# Side-chain edits in a minibinder against a molybdopterin oxidoreductase

The target is a molybdopterin oxidoreductase from Eubacteriales.

Target sequence: MMVQCVCCPVCCRIKIDGEEISGNRCGRGYNYAKSLLQEEDDYVYGKIRIDSLMVSGLPVKTDKKVKKIYHQAILKEIFNLRAKAPINVGDVIKKNILDLGVNIVSQKRILK

Starting binder sequence: SEPPKEMEAFFMVAQQFAEQIKQMIRRRLRQNGLGDVSEDEFEDLVLDVFDSLWDYLERNEDFDDLAAIRRFVVQKISQHVQKLKRRRRRS

Predicted structure:
């Protein structure tokens, strides 16, 4: 799994394979990657473009908590999603994102 | 589609602030006597703050001004917590 380090402007890409961490250029990058392995699972939140007469963006989130190591990849996928009104709360926008058994679902009802 | 560099900056900001935002919301809720909110209420509040943050970042292409972003987030958290506090007082 690849993540981008957020600790400095270099933004090095860090590989996480099980519990093995590589590709970091400094100790802060290593500690960031290690924290992702240790932190509790959480939802990923995002906003996507929607084809609608009333609004331009649709708030979404994952329907399950996921390991922090996947959050960057999921968020990148969310930015590429598009939706079209009408949308109800809980509607699945993308099924089984990144083959993780996790869906991206709408958090708002957009009628038109 | 838009340039990848803007998307990368957005990912960096979102990832950097996500845990801090949740901690800030928890703290502000406790400070206002709202430490007993349900998980659903907490997640709705988190979503509202992130929604506001996404709108802010979309309008303001200076993703590297982390202090300004933090100030915006603090203001939005305060606004939403006060709204919740007022609603409960009226109930």

All structures here are modelled, and every effect on binding is a prediction, not a measurement.

## The contacts of helices 1 and 2

The first variant edits the binder's first helix with Gln15→Met/Glu19→Asp. Gln15 rests against target Gln72, while Glu19 forms a salt bridge with target Lys68 and lies near the like charges of target Glu39 and Asp42. The variant ranks worse, and the starting design remains the incumbent. No reliable binding arrangement emerges; the shorter aspartate may not reach the lysine, though the loss of glutamine's polar amide could equally be responsible.

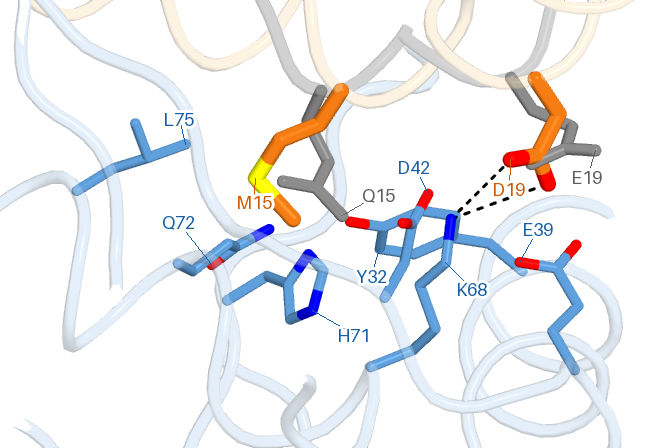
Gln15→Met/Glu19→Asp near target Lys68 and Gln72, with old side chains in gray, new ones in orange and target residues in blue. In every panel, a dashed line is a polar contact in that particular model; the description keeps to bonds found in a majority of the models.

Glu8→His/Lys22→Met/Phe50→Trp/Asp55→Tyr spans both helices. Glu8 has no lasting contact, Lys22 and Phe50 both lie against target Tyr45, and Lys22 and Asp55 form salt bridges with target Asp42 and Lys47, respectively. This combination ranks far worse and cannot be placed confidently on the target. Removing the charges behind those bridges is a plausible cause, but no edit can be singled out.

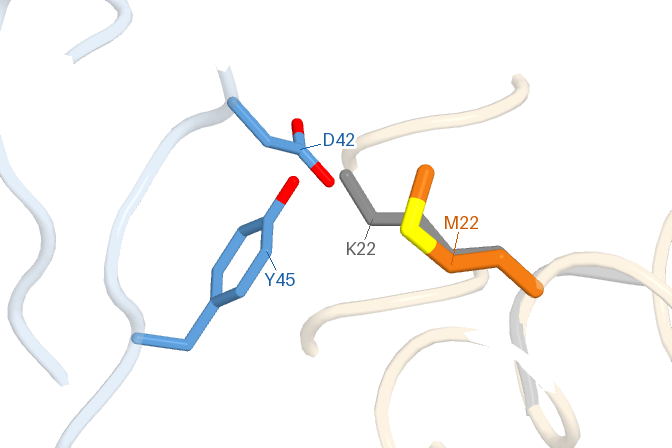
Lys22→Met beside target Asp42 and Tyr45, with the variant overlaid on the incumbent's pose.

In Gln15→His/Leu47→Phe, rings replace the binder residues that touch target Gln72 and Gln107, respectively. The result ranks far worse, with its position on the target uncertain. Either ring could be too bulky or rigid for its site.

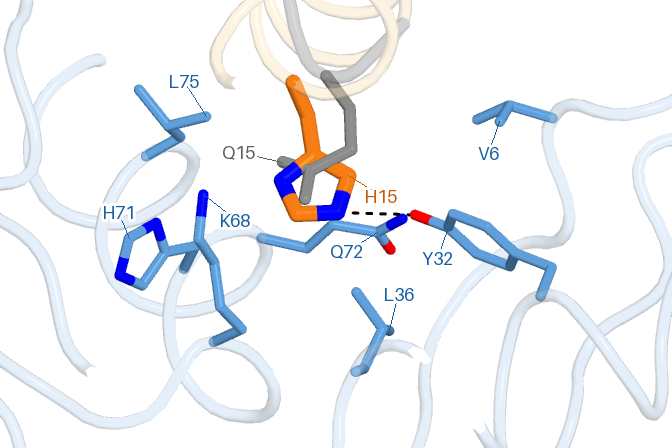
Gln15→His near target His71, Gln72 and Leu75.

The next variant is Gln16→Leu/Lys22→Met/Glu43→Ile/Val46→Glu. Gln16 only grazes target Val6, whereas the other residues surround target Tyr45: Lys22 and Glu43 hydrogen-bond to it, and Val46 packs against it. The variant ranks far worse and yields no dependable complex. Taking away hydrogen-bond partners while setting a charge beside the ring may together spoil the tyrosine's surroundings.

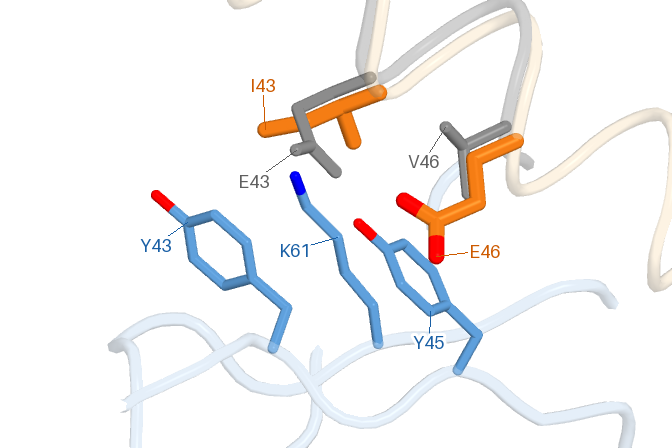
Glu43→Ile/Val46→Glu near target Tyr43, Tyr45 and Lys61, superposed on the incumbent's pose.

Lys22→Arg alone alters the side chain that pairs with target Asp42 and hydrogen-bonds to target Tyr45. Although it keeps the positive charge, it ranks far worse, and the binding mode becomes uncertain. Charge therefore seems insufficient here: arginine's broad guanidinium group may not fit where lysine's compact amine does.

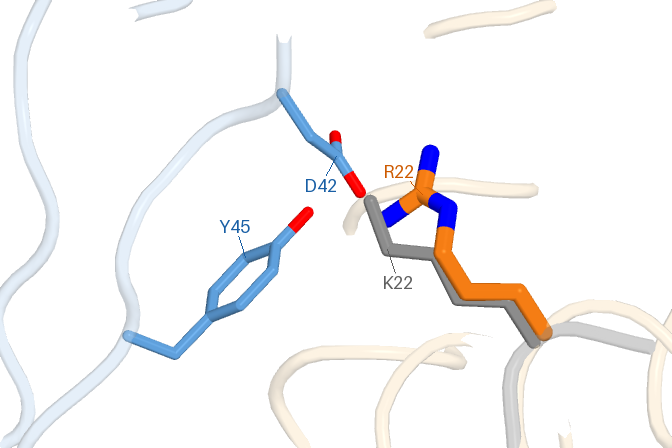
Lys22→Arg beside target Asp42 and Tyr45, superposed on the incumbent's pose.

Phe10→Lys/Phe11→Lys/Gln15→Leu/Glu43→Phe follows. Phe10 makes no steady contact, Phe11 lies on target Leu75, Lys76 and Phe79, Gln15 meets target Gln72, and Glu43 engages target Tyr43 and Tyr45. These edits rank far worse, without a trustworthy pose. A charge facing the hydrophobic leucine and phenylalanine is one possible liability among several.

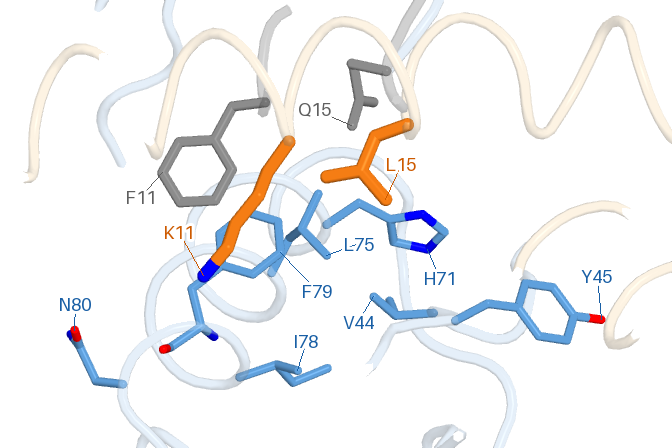
Phe11→Lys/Gln15→Leu near target His71, Leu75 and Phe79, overlaid on the incumbent's pose.

Leu47→Phe, taken by itself, changes the helix 2 residue that packs against target Gln107. It ranks far worse, and again the complex is poorly defined. The site probably lacks room for an aromatic ring, and this edit alone could account for the earlier result with Gln15→His.

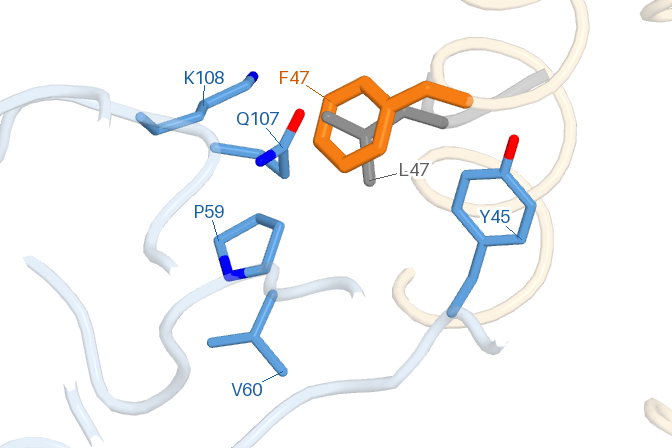
Leu47→Phe among target Tyr45, Pro59 and Gln107.

In Glu8→Asp/Gln15→Lys/Lys22→Arg/Glu58→Pro, neither glutamate holds a steady contact, while Gln15 touches target Gln72 and Lys22 reaches target Asp42 and Tyr45. The variant ranks far worse and has no convincing placement. Arg22 was already costly alone, and proline may distort helix 2, so little can be inferred about the remaining edits.

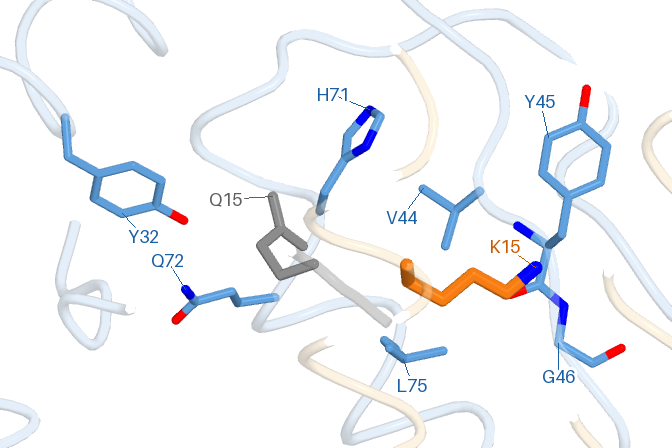
Gln15→Lys near target Val44, His71 and Gln72, superposed on the incumbent's pose.

## Around target Val6 and Tyr45

Ala9→His enlarges a helix 1 residue that has no regular contact with the target. The variant ranks better and becomes the incumbent. His9 makes no steady contact in this model either, so the contacts leave the gain unexplained.

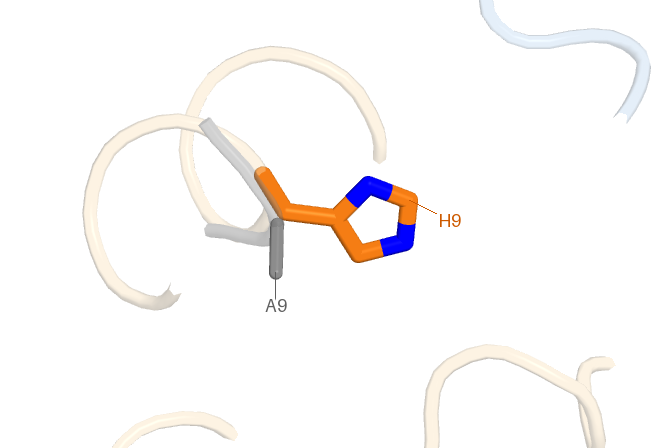
Ala9→His, with no target residue near enough to be drawn.

Leu47→Val shortens a side chain that, in this incumbent, touches target Pro59 and Gln107. It ranks better and is carried forward. Val47 packs against target Tyr45 and Gln107, and binder Gln15 gains a hydrogen bond to target His71. Together with the phenylalanine result, this suggests that a compact hydrophobic residue lets the helices settle more favorably against the target.

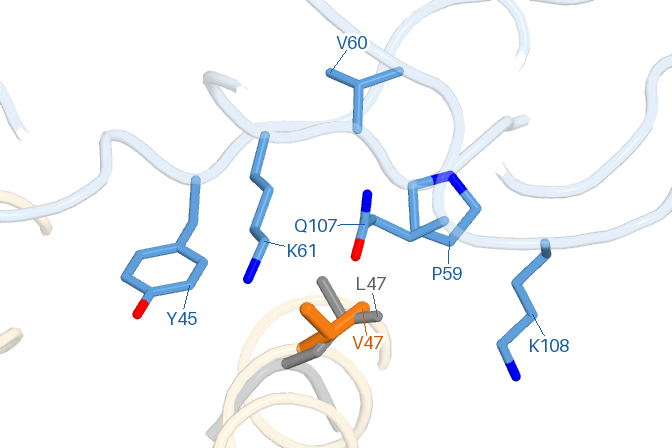
Leu47→Val among target Tyr45, Pro59 and Gln107.

Met12→Tyr/Val73→Ile changes a residue that merely brushes target Gln72 and a helix 3 residue with no steady contact. Ranking better, the pair joins the incumbent. Tyr12 lies across target Gln4, Gln72 and Leu75, while binder His9 now meets target Cys11 and binder Asp64 meets target Pro9. The tyrosine's broad ring and polar tip plausibly suit this mixed surface, although Ile73, still without target contacts, could contribute through the fold.

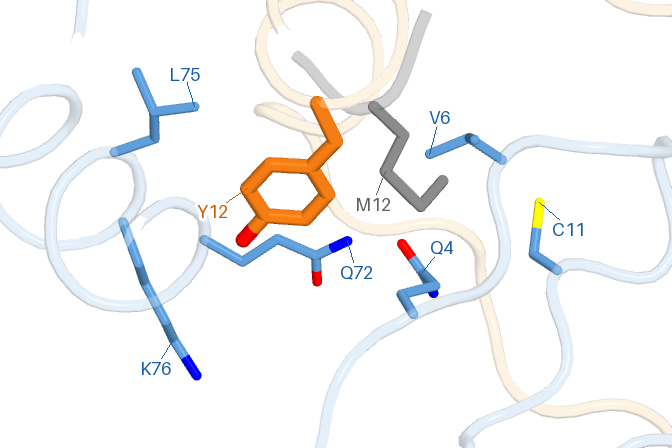
Met12→Tyr near target Gln4, Gln72 and Leu75.

The next edits are Gln16→His/Phe50→Met/Asp64→His/Ser91→Gln. Gln16 sits on target Val6, Phe50 on target Tyr45 and the loop residue Asp64 on target Pro9; the terminal Ser91 has no steady partner. This variant ranks better and takes over as the incumbent. The old contacts persist, with His16 adding target Tyr32 and His64 adding target Cys8. The imidazole rings may cover more surface, but the gain belongs to the set as a whole.

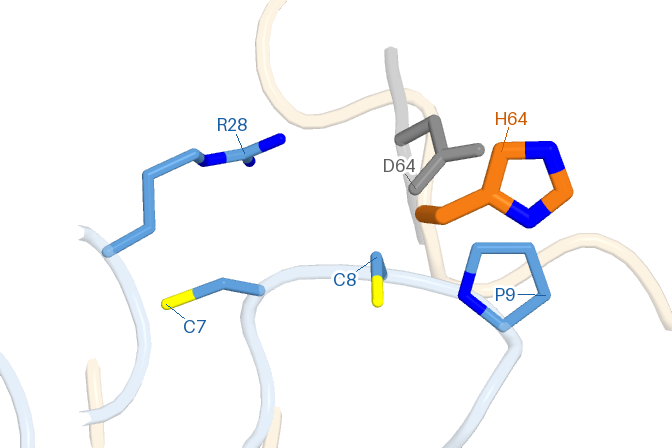
Asp64→His beside target Cys7, Cys8 and Pro9.

Met7→Trp/Tyr12→Phe/Lys22→Trp/Val47→Ser reaches across the interface. Met7 touches target Phe79, Tyr12 covers target Gln4, Gln72 and Leu75, Lys22 pairs with target Asp42, and Val47 contacts target Tyr45, Pro59 and Gln107. The variant ranks far worse, with no credible pose. Added bulk, loss of the lysine's charge and a polar serine in a packing position are all possible causes.

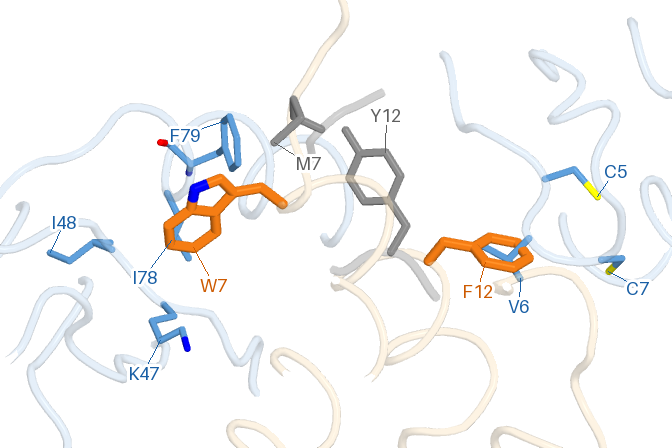
Met7→Trp/Tyr12→Phe near target Val6, Ile78 and Phe79, overlaid on the incumbent's pose.

In Glu6→Asp/Ala18→Phe/Lys22→Glu/Val47→Leu, Glu6 skims target Gln4, Ala18 and Val47 both pack against target Tyr45, and Lys22 bridges to target Asp42. The combination ranks far worse, and its placement is unresolved. Glu22 would be expected to repel the aspartate, and Phe18 may crowd the tyrosine. Restoring Leu47 also undoes an earlier gain.

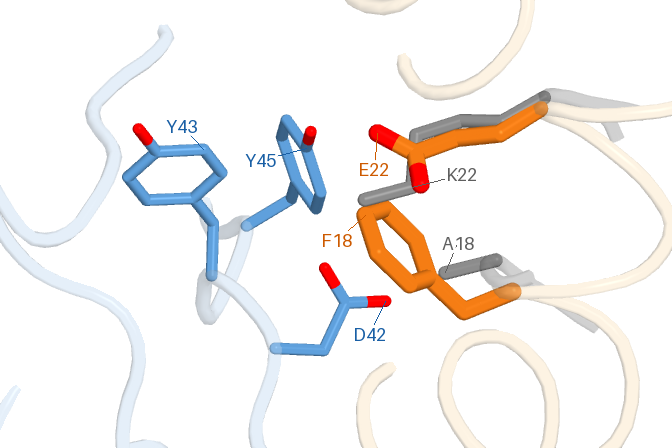
Ala18→Phe/Lys22→Glu near target Asp42, Tyr43 and Tyr45, superposed on the incumbent's pose.

## The start of helix 1 and the supporting helix

Phe11→Lys alone replaces a ring that rests on target Lys47, Leu75 and Phe79. The edit ranks worse. Of those partners, Lys11 keeps only Phe79; binder Glu8, His9 and Gln15 lose their packing against target Phe79, Gln4 and His71, respectively, although contacts appear elsewhere. A flexible, charged side chain is probably a poor match for a hydrophobic patch bordered by a target lysine.

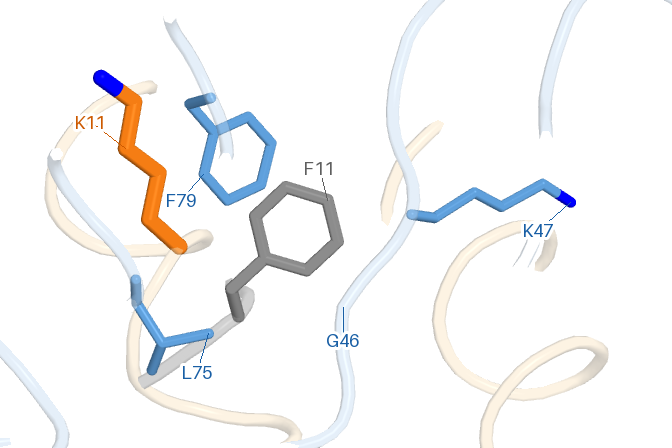
Phe11→Lys facing target Lys47, Leu75 and Phe79.

Ile77→Ala trims a helix 3 residue with no lasting target contact. The variant ranks about the same, so the incumbent stands. Ala77 likewise has no partner on the target, and packing shifts elsewhere, with target Tyr45 gaining binder Lys22 and losing binder Ala18. The predicted interface appears not to depend on bulk at this position.

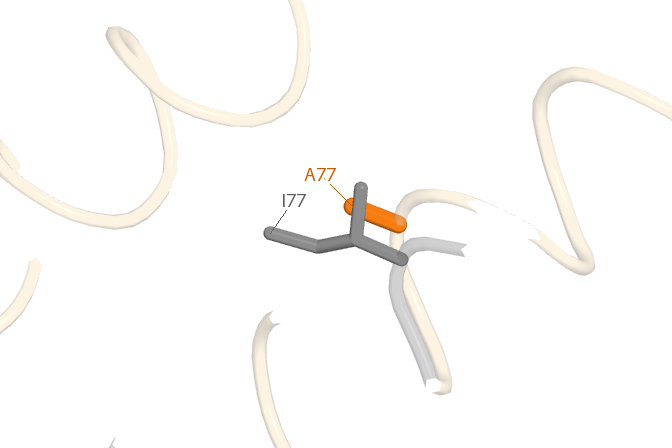
Ile77→Ala, with no target residue within drawing range.

Phe11→Leu returns to the ring lying on target Lys47, Leu75 and Phe79. It ranks about level with the incumbent and is not adopted. Leu11 retains Leu75 and Phe79, while target Lys47 trades its salt bridge with binder Asp51 for one with binder Glu58. Set beside the lysine result, this suggests that hydrophobicity matters more here than aromaticity.

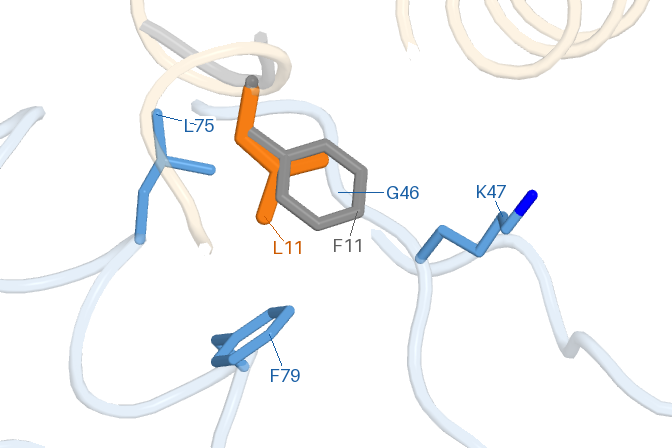
Phe11→Leu facing target Lys47, Leu75 and Phe79.

In Glu8→Leu/Asp44→Ala, Glu8 lies against target Lys76 and Phe79, and Asp44 has no steady contact. The ranking is essentially unchanged, and neither edit is kept. Leu8 adds target Leu75 and binder Pro3 reaches target Phe79, but binder Lys5 comes near the like charge of target Arg13. These effects may offset one another.

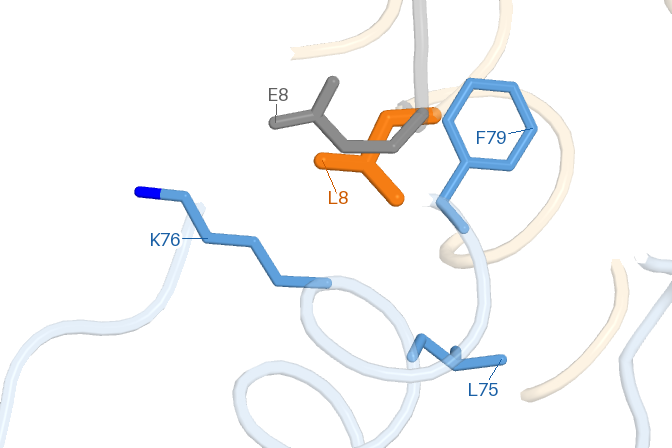
Glu8→Leu beside target Leu75, Lys76 and Phe79.

His9→Arg replaces a residue that by now hydrogen-bonds to target Gln4 and packs against target Gln4, Val6 and Cys11. The variant ranks worse and is set aside. Arg9 holds only Cys11, although binder Lys22 gains packing against target Tyr45. Histidine's compact polar ring seems to fit this site in a way that the long arginine does not, and that the original alanine may have been too small to achieve.

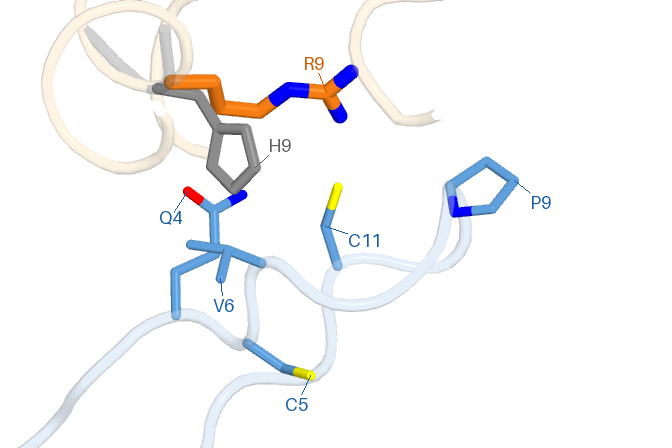
His9→Arg near target Gln4, Val6 and Cys11.

## The interface as a whole

The best design carries Ala9→His/Met12→Tyr/Gln16→His/Leu47→Val/Phe50→Met/Asp64→His/Val73→Ile/Ser91→Gln. It ranks far better than the starting design, and its interface is predicted with confidence.

Final binder sequence: SEPPKEMEHFFYVAQHFAEQIKQMIRRRLRQNGLGDVSEDEFEDLVVDVMDSLWDYLERNEDFHDLAAIRRFIVQKISQHVQKLKRRRRRQ

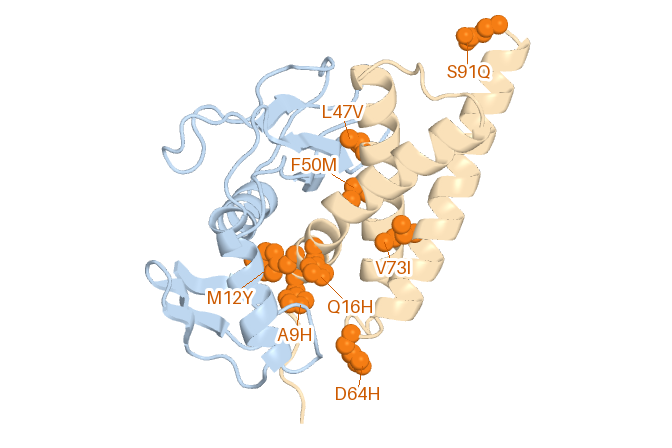
The final complex, with the target in pale blue, the binder in pale orange and side chains that differ from the start as orange spheres.

The predictions favor a close fit around target Tyr45, supplied by binder Ala18, Val46, Val47, Met50 and Trp54, with a hydrogen bond from Glu43. Position 47 does best with a small hydrophobic side chain, valine ranking above leucine and phenylalanine far below it. Facing target Leu75 and Phe79, binder position 11 calls for a hydrophobic residue, either phenylalanine or leucine.

Polar rings are favored around target Gln4, Val6 and the neighboring cysteine-rich loop. The evidence is strongest for binder His9, since Tyr12, His16 and His64 each arrived with other edits. Binder Gln15 hydrogen-bonds to target His71 and to the backbone of target Tyr43 and Tyr45, which argues for keeping it, though it was never changed alone.

Complementary charges complete the modelled interface: binder Lys22 pairs with target Asp42, binder Glu43 with target Lys61, binder Asp48 with target Lys108, and binder Asp51 and Asp55 with target Lys47. Every variant that replaces Lys22 ranks far worse, although only arginine was tried in isolation. The predictions thus favor retaining these pairs and avoiding arginine at binder positions 9 and 22, lysine at 11 and an aromatic ring at 47.